Nanobody variants against Methylococcus TusB

The starting design is a 123-residue nanobody with no reliably predicted position on its target, the sulfurtransferase complex subunit TusB from Methylococcus. Every structure here, and every gain or loss in binding, is a computational estimate and not a measurement.

Target sequence: MSVLHLVNASPFESAALSRCLARAGEGDAVLLLENGVYGALAGCRFSDEVAAAATRLDIRVLAPDLDARGLCASNLLQSLDRVGYDGFVELAVRHELSLTWT

Starting nanobody: QVQLQESGGGLVQPGGSLRLSCAASGLRVSFHTLSWVRQAPGEGREWVSDIRQSDSSTFYADSVKGRFTIARDNVKNTLYLLMDSLKSDDTAVYYCARRYYYDGNTRSDLEHWGQGTQVTVSS

Predicted structure:
């Protein structure tokens, strides 16, 4: 069973991302969206944890939500792919279940 | 820190074969759509091949179809380009890259270029 994990809360404000990364398994994907896109930042206290997780999990970040917050490629962990809404839909149809972490 | 390092280039006669490698660190090759591109002297970059992340489908430029094969090894975390029936027109520096998609304008971008590996095909 494959799960798409949607993290929509900032790691500066919530443990949602950390809890998600602890429970996500092989074959799952993680999408950072809304304020969760702050989880894609480089150079923060949580960045090493996210980068390490990206070597075992497919972690992506929603580009429109980055753009809305003025975040550009130089601000972000290189190991995460950015996706648009079409990429979000592709993730959603390829996984049997989705869970949202707030 | 993501690193992509190409190797396996060299001098080869027309009709010869080479295998290029792209060793990745800091990312898993199975999680990304990966590409080979090439740049001949004085030319712009030319896309060569993709291997799609989602289903491992492979795609090739018309100029290389039937002669080149893209593959990846998830255990070694390495992307390959197997080149057969090489021609002088294949002479170029070859780069591996990660394809990045941004919908809003239906573009795709290539990121994380390595240093490249030179392939020279001469008689």
């Amino acid at each position: 069973m494959s799960v798409l994990h949607l993290v929509n809360a900032s790691p500066f404000e919530s443990a949602a991302l950390s809890r998600c990364l602890a429970r996500a398994g092989e074959g799952d994907a993680v999408l950072l969206l809304e304020n969760g896109v702050y989880g894609a930042l480089a150079g923060c206290r949580f960045s090493d944890e996210v980068a390490a997780a990206a070597t075992r999990l497919d972690i992506r970040v929603l580009a429109p939500d980055l753009d809305a917050r003025g975040l550009c490629a130089s601000n972000l962990l290189q190991s995460l792919d950015r996706v648009g809404y079409d990429g979000f839909v592709e993730l959603a149809v390829r996984h049997e279940l989705s869970l949202t972490w707030t | 820190q993501v690193q992509l390092q190409e190797s396996g280039g060299g001098l080869v006669q027309p009709g010869g074969s080479l295998r290029l490698s792209c060793a990745a660190s800091g990312l898993r090759v199975s999680f990304h759509t990966l590409s080979w591109v090439r740049q001949a002297p004085g030319e712009g970059r030319e896309w060569v091949s993709d291997i799609r992340q989602s289903d491992s489908s492979t795609f090739y430029a018309d100029s290389v179809k039937g002669r080149f094969t893209i593959a990846r090894d998830n255990v070694k975390n390495t992307l390959y380009l197997l080149m057969d029936s090489l021609k002088s027109d294949d002479t170029a520096v070859y780069y591996c890259a990660r394809r990045y998609y941004y919908d809003g304008n239906t573009r795709s971008d290539l990121e994380h270029w390595g240093q490249g590996t030179q392939v020279t095909v001469s008689s």

Residues are numbered sequentially along each chain, not by an antibody scheme. Each candidate is made from, and compared with, the best design so far, called the current lead.

1. For this binder, F31N is predicted to hinder binding. The mutation replaces an aromatic ring in CDR1 with a small polar amide. Neither version has a dependable placement on TusB, so contacts cannot explain the difference. The starting design remains the current lead.

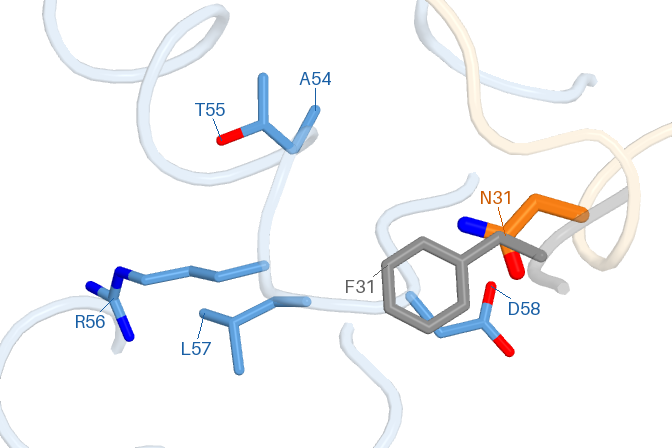
F31N, with the old side chain in gray, the new one in orange and target residues Ala54 to Asp58 in blue. These views use one predicted model apiece and draw its polar contacts as dashes; the discussion ignores those that don't recur across predictions.

2. Y100A is expected to leave the binder holding the target far more tightly. The nanobody now takes a defined position, with Ala100 in CDR3 making a backbone-to-backbone hydrogen bond to target Arg82. Such a bond needs the two main chains close together, which the bulky tyrosine probably prevents. Y100A is carried forward.

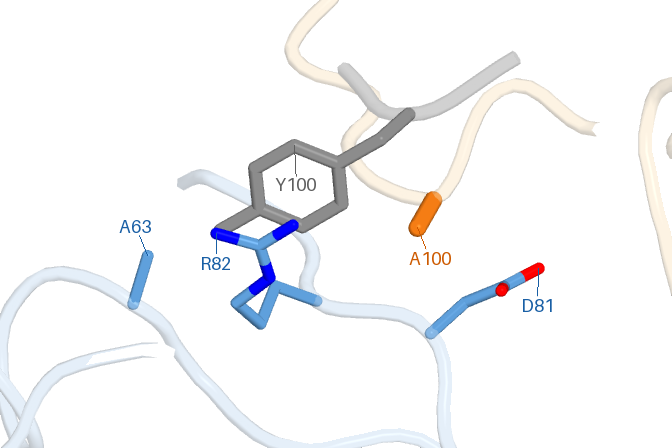
Y100A beside target Ala63, Asp81 and Arg82.

3. Once R98L is introduced, the nanobody is modelled as a much weaker binder. Arg98 in CDR3 forms a salt bridge with target Asp81 and a hydrogen bond to the backbone of target Gln78. A leucine side chain can make neither, which may be why the candidate has no settled placement. Arg98 stays.

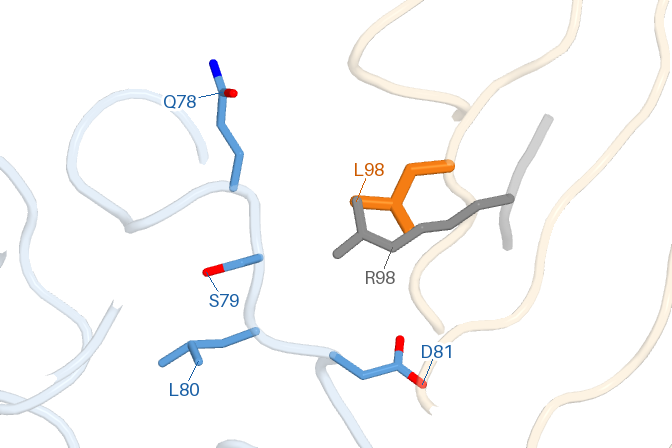
R98L with target Gln78, Ser79, Leu80 and Asp81.

4. G104S seems, by prediction, to hurt binding. Gly104 in CDR3 only grazes target Asp86, whereas serine rests against it and hydrogen-bonds to it. Binder Arg98 also gains a bond to the backbone of target Leu80. However, binder Asp103 loses its contact with target Gly84 and its hydrogen bonds to the backbone of Tyr85 and Asp86. The added side chain appears to cost its neighbour more than it contributes, and Gly104 is kept.

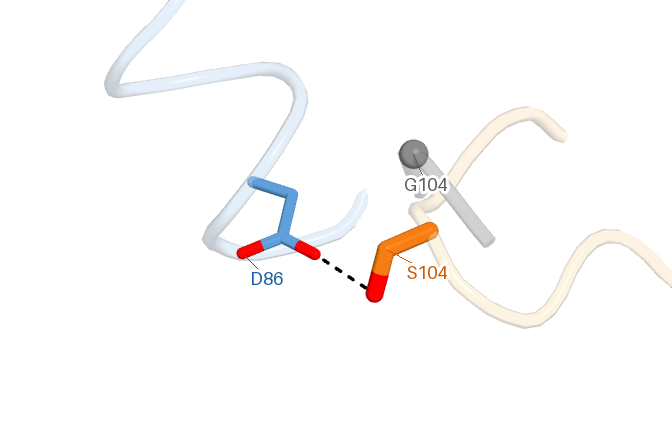
G104S next to target Asp86.

5. Once H32D is made, the computed interaction with the target is severely undermined. His32 in CDR1 lies against target Asp81 and hydrogen-bonds to it. With aspartate there, no reliable binding position emerges, plausibly because two negative charges would face each other. The current lead is unchanged.

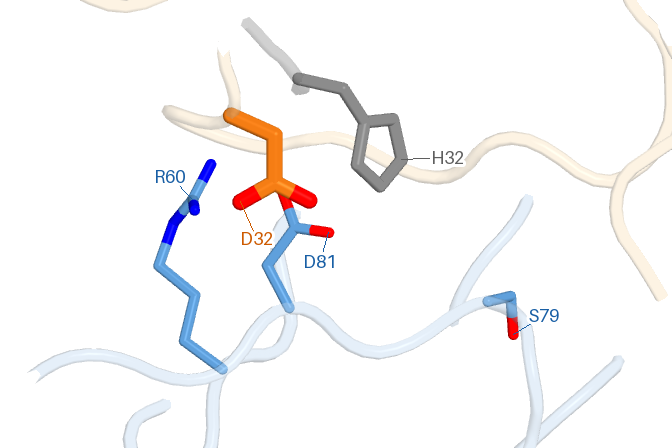
H32D laid onto the earlier design's pose, with target Arg60, Ser79 and Asp81.

6. For this binder, H32K greatly hinders predicted binding. Lysine keeps contact with target Asp81, trades the histidine's hydrogen bond for a salt bridge, and bonds to the backbone of target Ser79. Binder Arg98 gains a bond to the target's Leu80 backbone, but hydrogen bonds disappear between binder Gln53 and target Asp58, and between binder Asp103 and the target's Asp86 backbone. These changes do not readily explain so large a drop, but complementary charge is evidently not enough. His32 stays.

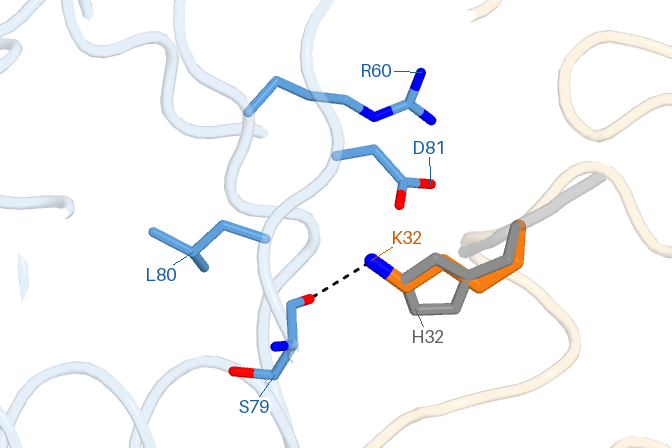
H32K among target Arg60, Ser79, Leu80 and Asp81.

7. F31R is expected to leave the binder attached far less tightly. Phe31 lies across target Arg56, Leu57 and Asp58, while its backbone hydrogen-bonds to target Arg60. The arginine variant cannot be placed with confidence. Losing the ring and bringing a positive charge near two target arginines are both plausible causes. The mutation is dropped.

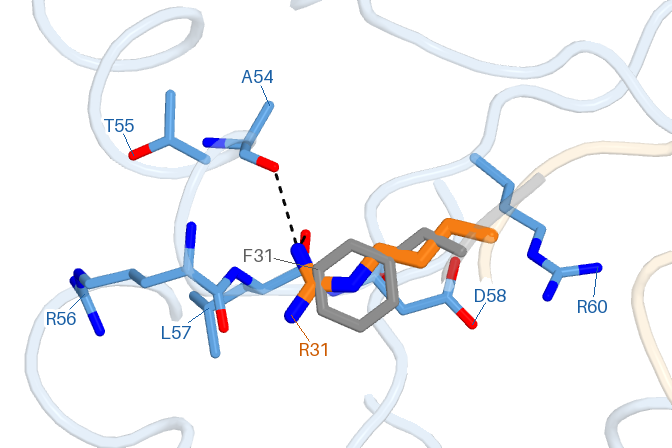
F31R with target Ala54 to Asp58 and Arg60.

8. Once A100L is introduced, the design becomes a far weaker binder in the model. Ala100 pairs its backbone with that of target Arg82, but with leucine the complex is no longer well defined. Since tyrosine also fares poorly here, the likely problem is size, whether aromatic or aliphatic. Ala100 is retained.

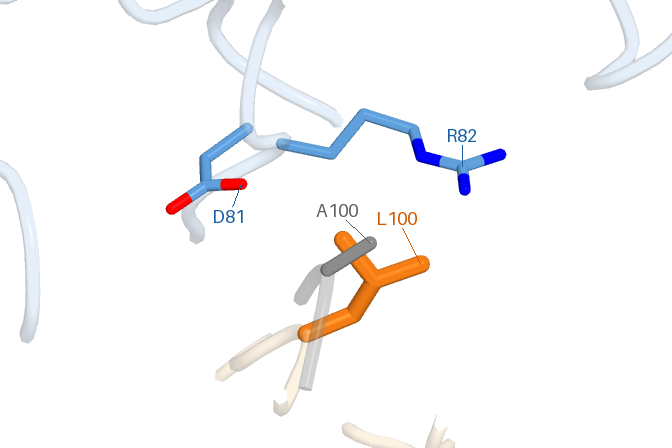
A100L beside target Asp81 and Arg82.

9. F31N, now on the Y100A background, seems to hurt predicted binding badly. The contacts of Phe31 with target Arg56 to Asp58 and Arg60 give way to an uncertain placement. Asparagine is uncharged, so repulsion cannot account for every loss at this position, and the broad nonpolar ring itself probably matters. Phe31 stays.

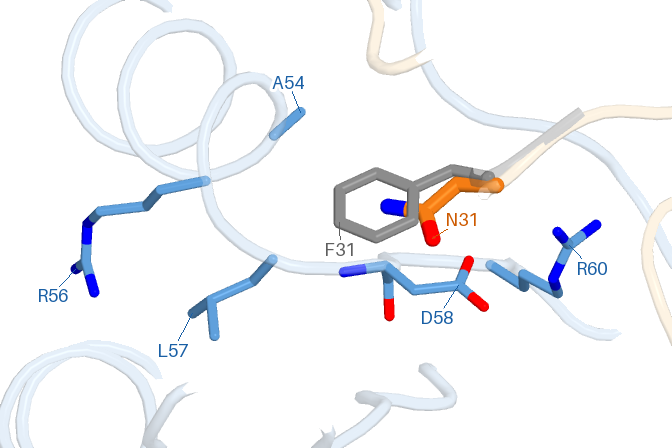
F31N laid onto the earlier design's pose, with target Ala54, Arg56, Leu57, Asp58 and Arg60.

10. Once Y102R is made, the modelled interaction is greatly weakened. Tyr102 in CDR3 pairs its backbone with those of target Arg82 and Gly84, rests on Gly87 and Glu90, and hydrogen-bonds to Glu90. Arginine holds no consistent contact, although its charge might seem to suit the glutamate. Binder Asp103 also loses its hold on target Gly84 to Asp86, suggesting that the tyrosine anchors this part of the loop. The candidate is set aside.

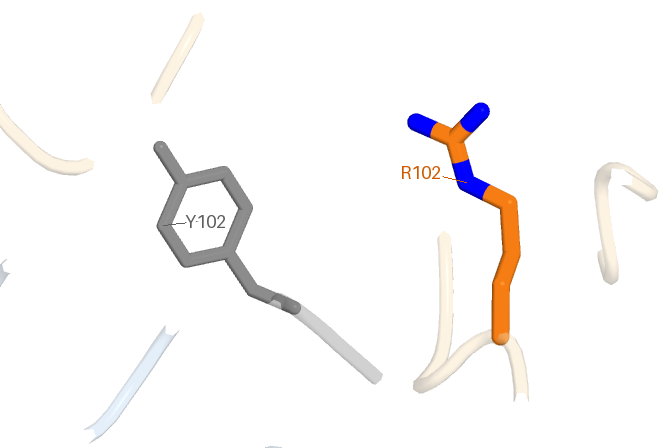
Y102R, with the old binder laid onto the new pose and no target residue close enough to draw.

11. For this binder, R99F/D103P is computed to hinder binding. Position 99 in CDR3 only brushes target Asp81 as either residue. Asp103 touches target Gly84 and hydrogen-bonds to the backbone of Tyr85 and Asp86, despite the nearby negative charge of Asp86. Proline merely rests against Asp86. The lost bonds may outweigh the relief from repulsion, though the two mutations are not separated. Neither is kept.

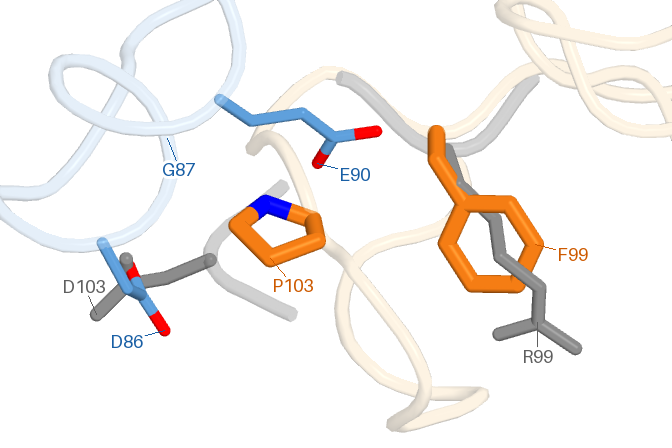
R99F/D103P, with the old binder laid onto the new pose, near target Asp86, Gly87 and Glu90.

12. R28N is predicted to leave the binder gripping the target more tightly. Arg28 in CDR1 makes only glancing contact with target Thr55 and Arg56. Asparagine settles against Thr55 and hydrogen-bonds to its backbone, and the backbone of binder Gln1 gains a bond to target Gln78. A short neutral amide probably fits better here than a long positive side chain beside a target arginine. R28N joins Y100A in the current lead.

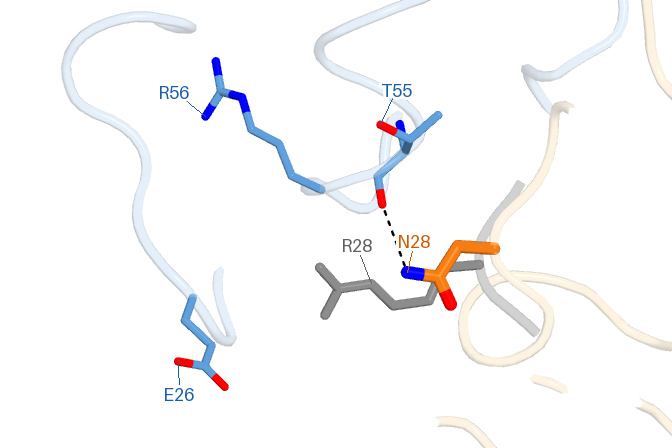
R28N with target Glu26, Thr55 and Arg56.

13. Once G104H is introduced, the nanobody is expected to be a weaker binder. Gly104 skims target Asp86 and Gly87, whereas histidine presses on Asp86, and the bond between binder Gln1 and target Gln78 is lost. As with serine, added local contact brings no benefit. The loop may need glycine's small size or backbone freedom, and Gly104 remains.

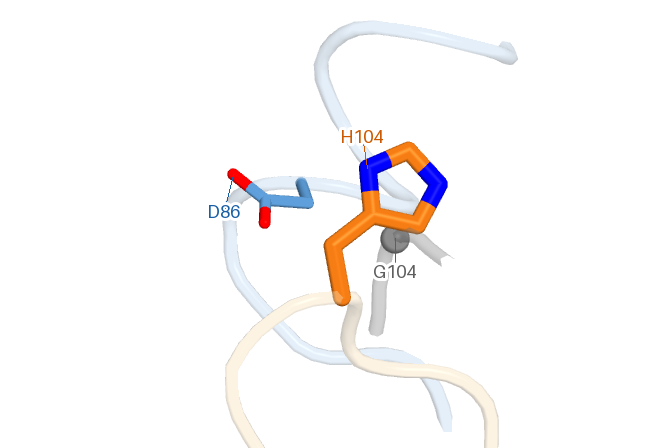
G104H next to target Asp86.

14. F31K/Y101S appears in the model to hurt binding severely. It removes the Phe31 ring from target Arg56 to Asp58, and the CDR3 Tyr101 ring from target Ala63, Arg82, Val83 and Gly84. No trustworthy placement remains. The other position 31 variants suggest that F31K could be enough to cause this, so the cost of Y101S alone is unknown. Both rings are kept.

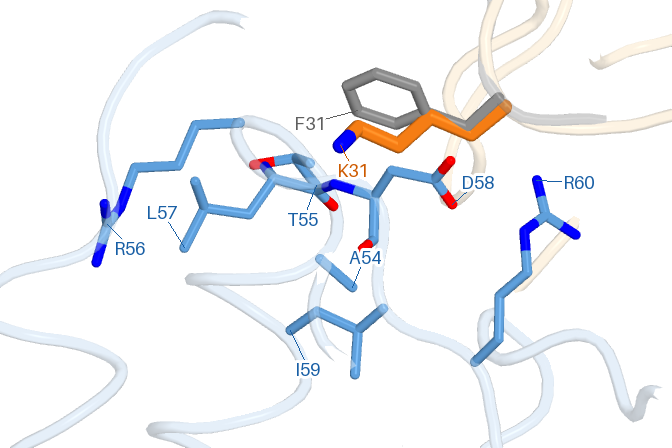
F31K laid onto the earlier design's pose, with target Ala54 to Arg60.

15. Once S54Q/D55W is made, the predicted interaction is strongly undermined. In CDR2, Ser54 sits against target Arg94 while Asp55 hardly reaches it. The mutations reverse this, with Trp55 against Arg94 and Gln54 scarcely in contact. Binder Arg98 gains a bond to the target's Leu80 backbone, and binder Tyr101 loses contact with target Gly84. These modest shifts do not explain the size of the drop or single out either mutation. The current lead stands.

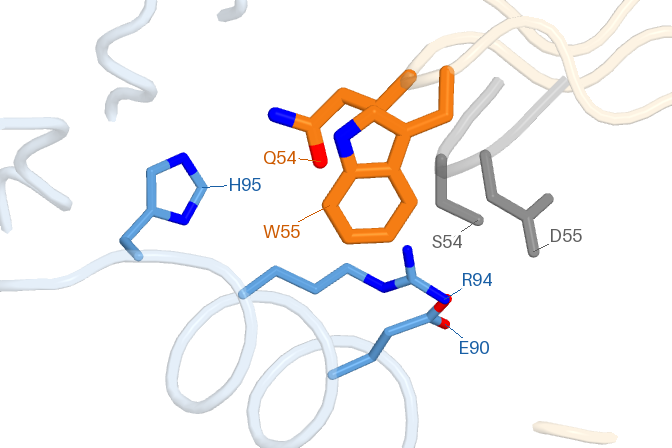
S54Q/D55W beside target Glu90, Arg94 and His95.

16. For this binder, S54L/D103R is predicted to hinder binding greatly. Leu54 touches target Glu90 as well as Arg94, while Arg103 rests on target Asp86 without the aspartate's bonds to the target backbone. Binder Tyr102 gains contacts with target Ala63 and Asp67, but binder Tyr101 leaves target Ala63 and Arg82, and binder Ala100 loses its backbone bond to Arg82. Binder Arg52 also ends up near the like charge of target Arg94. A displaced CDR3 is a likely cause, though either mutation could be responsible. Neither is carried forward.

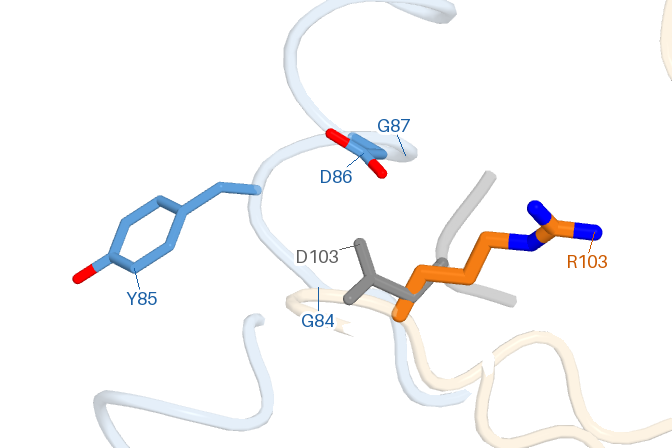
D103R with target Gly84, Tyr85, Asp86 and Gly87.

17. Q53W/H112Q is expected to leave the binder bound more tightly. Gln53 in CDR2 touches and hydrogen-bonds to target Arg60. Tryptophan gives up that bond but spreads across Arg60, Glu90 and Leu91. In CDR3, His112 rests on target Gln78, whereas glutamine hydrogen-bonds to its backbone. Binder Ser54 loses its packing against target Arg94, as do binder Tyr101 and Asp103 against target Gly84. The broader ring, the new bond or both may outweigh these losses. Both mutations are kept.

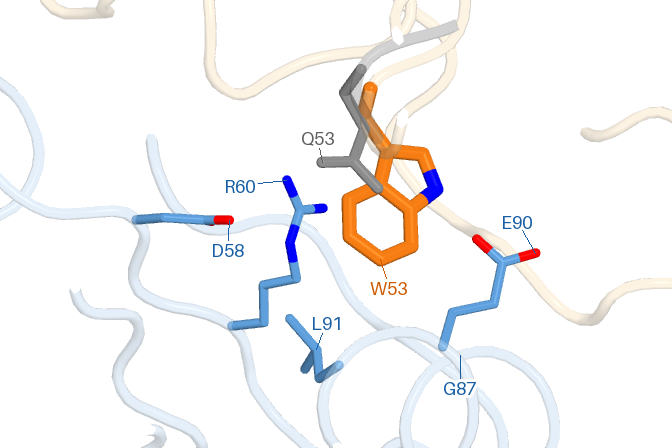
Q53W among target Asp58, Arg60, Gly87, Glu90 and Leu91.

The best design overall is R28N/Q53W/Y100A/H112Q. It has a confidently modelled interface and is predicted to bind far better than the starting nanobody.

Final sequence: QVQLQESGGGLVQPGGSLRLSCAASGLNVSFHTLSWVRQAPGEGREWVSDIRWSDSSTFYADSVKGRFTIARDNVKNTLYLLMDSLKSDDTAVYYCARRAYYDGNTRSDLEQWGQGTQVTVSS

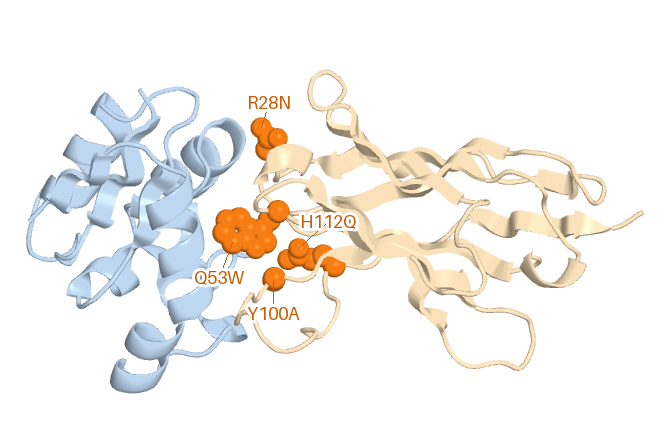
The whole final complex, with the target pale blue, the binder pale orange and the side chains that differ from the start as orange spheres.

On this target, the predictions favor a binder whose CDR3 backbone runs closely along the TusB loop at Arg82 to Gly84. That calls for a small residue at binder position 100, where alanine does far better than leucine or tyrosine. Next to it, Tyr101 covers target Ala63, Arg82 and Val83, and Tyr102 combines backbone pairing with a ring and hydroxyl that reach the target helix at Glu90. Glycine is preferred at binder position 104.

Around target Asp81, the favored binder partners are Arg98 for a salt bridge and His32 for a hydrogen bond. Nearby, binder Glu111 pairs with target Arg82, and framework Val2 rests on target Gln78 and Ser79. The target stretch from Thr55 to Asp58 suits an aromatic ring at binder position 31 and a short neutral amide at 28. Binder Trp53, over target Arg60, Glu90 and Leu91, and binder Gln112, at target Gln78, are favored as a pair. Binder Ser54 adds hydrogen bonds to target Glu90 and Arg94.

The predictions argue against bulk at binder positions 100 and 104, polar or charged replacements for Phe31, aspartate or lysine at 32, leucine at 98 and arginine at 102. Enlarging Ser54 or replacing Asp103 also looks unfavorable, though that evidence comes only from double mutations. A new hydrogen bond or salt bridge is not enough reason to keep a mutation, especially when contacts elsewhere in the interface are lost.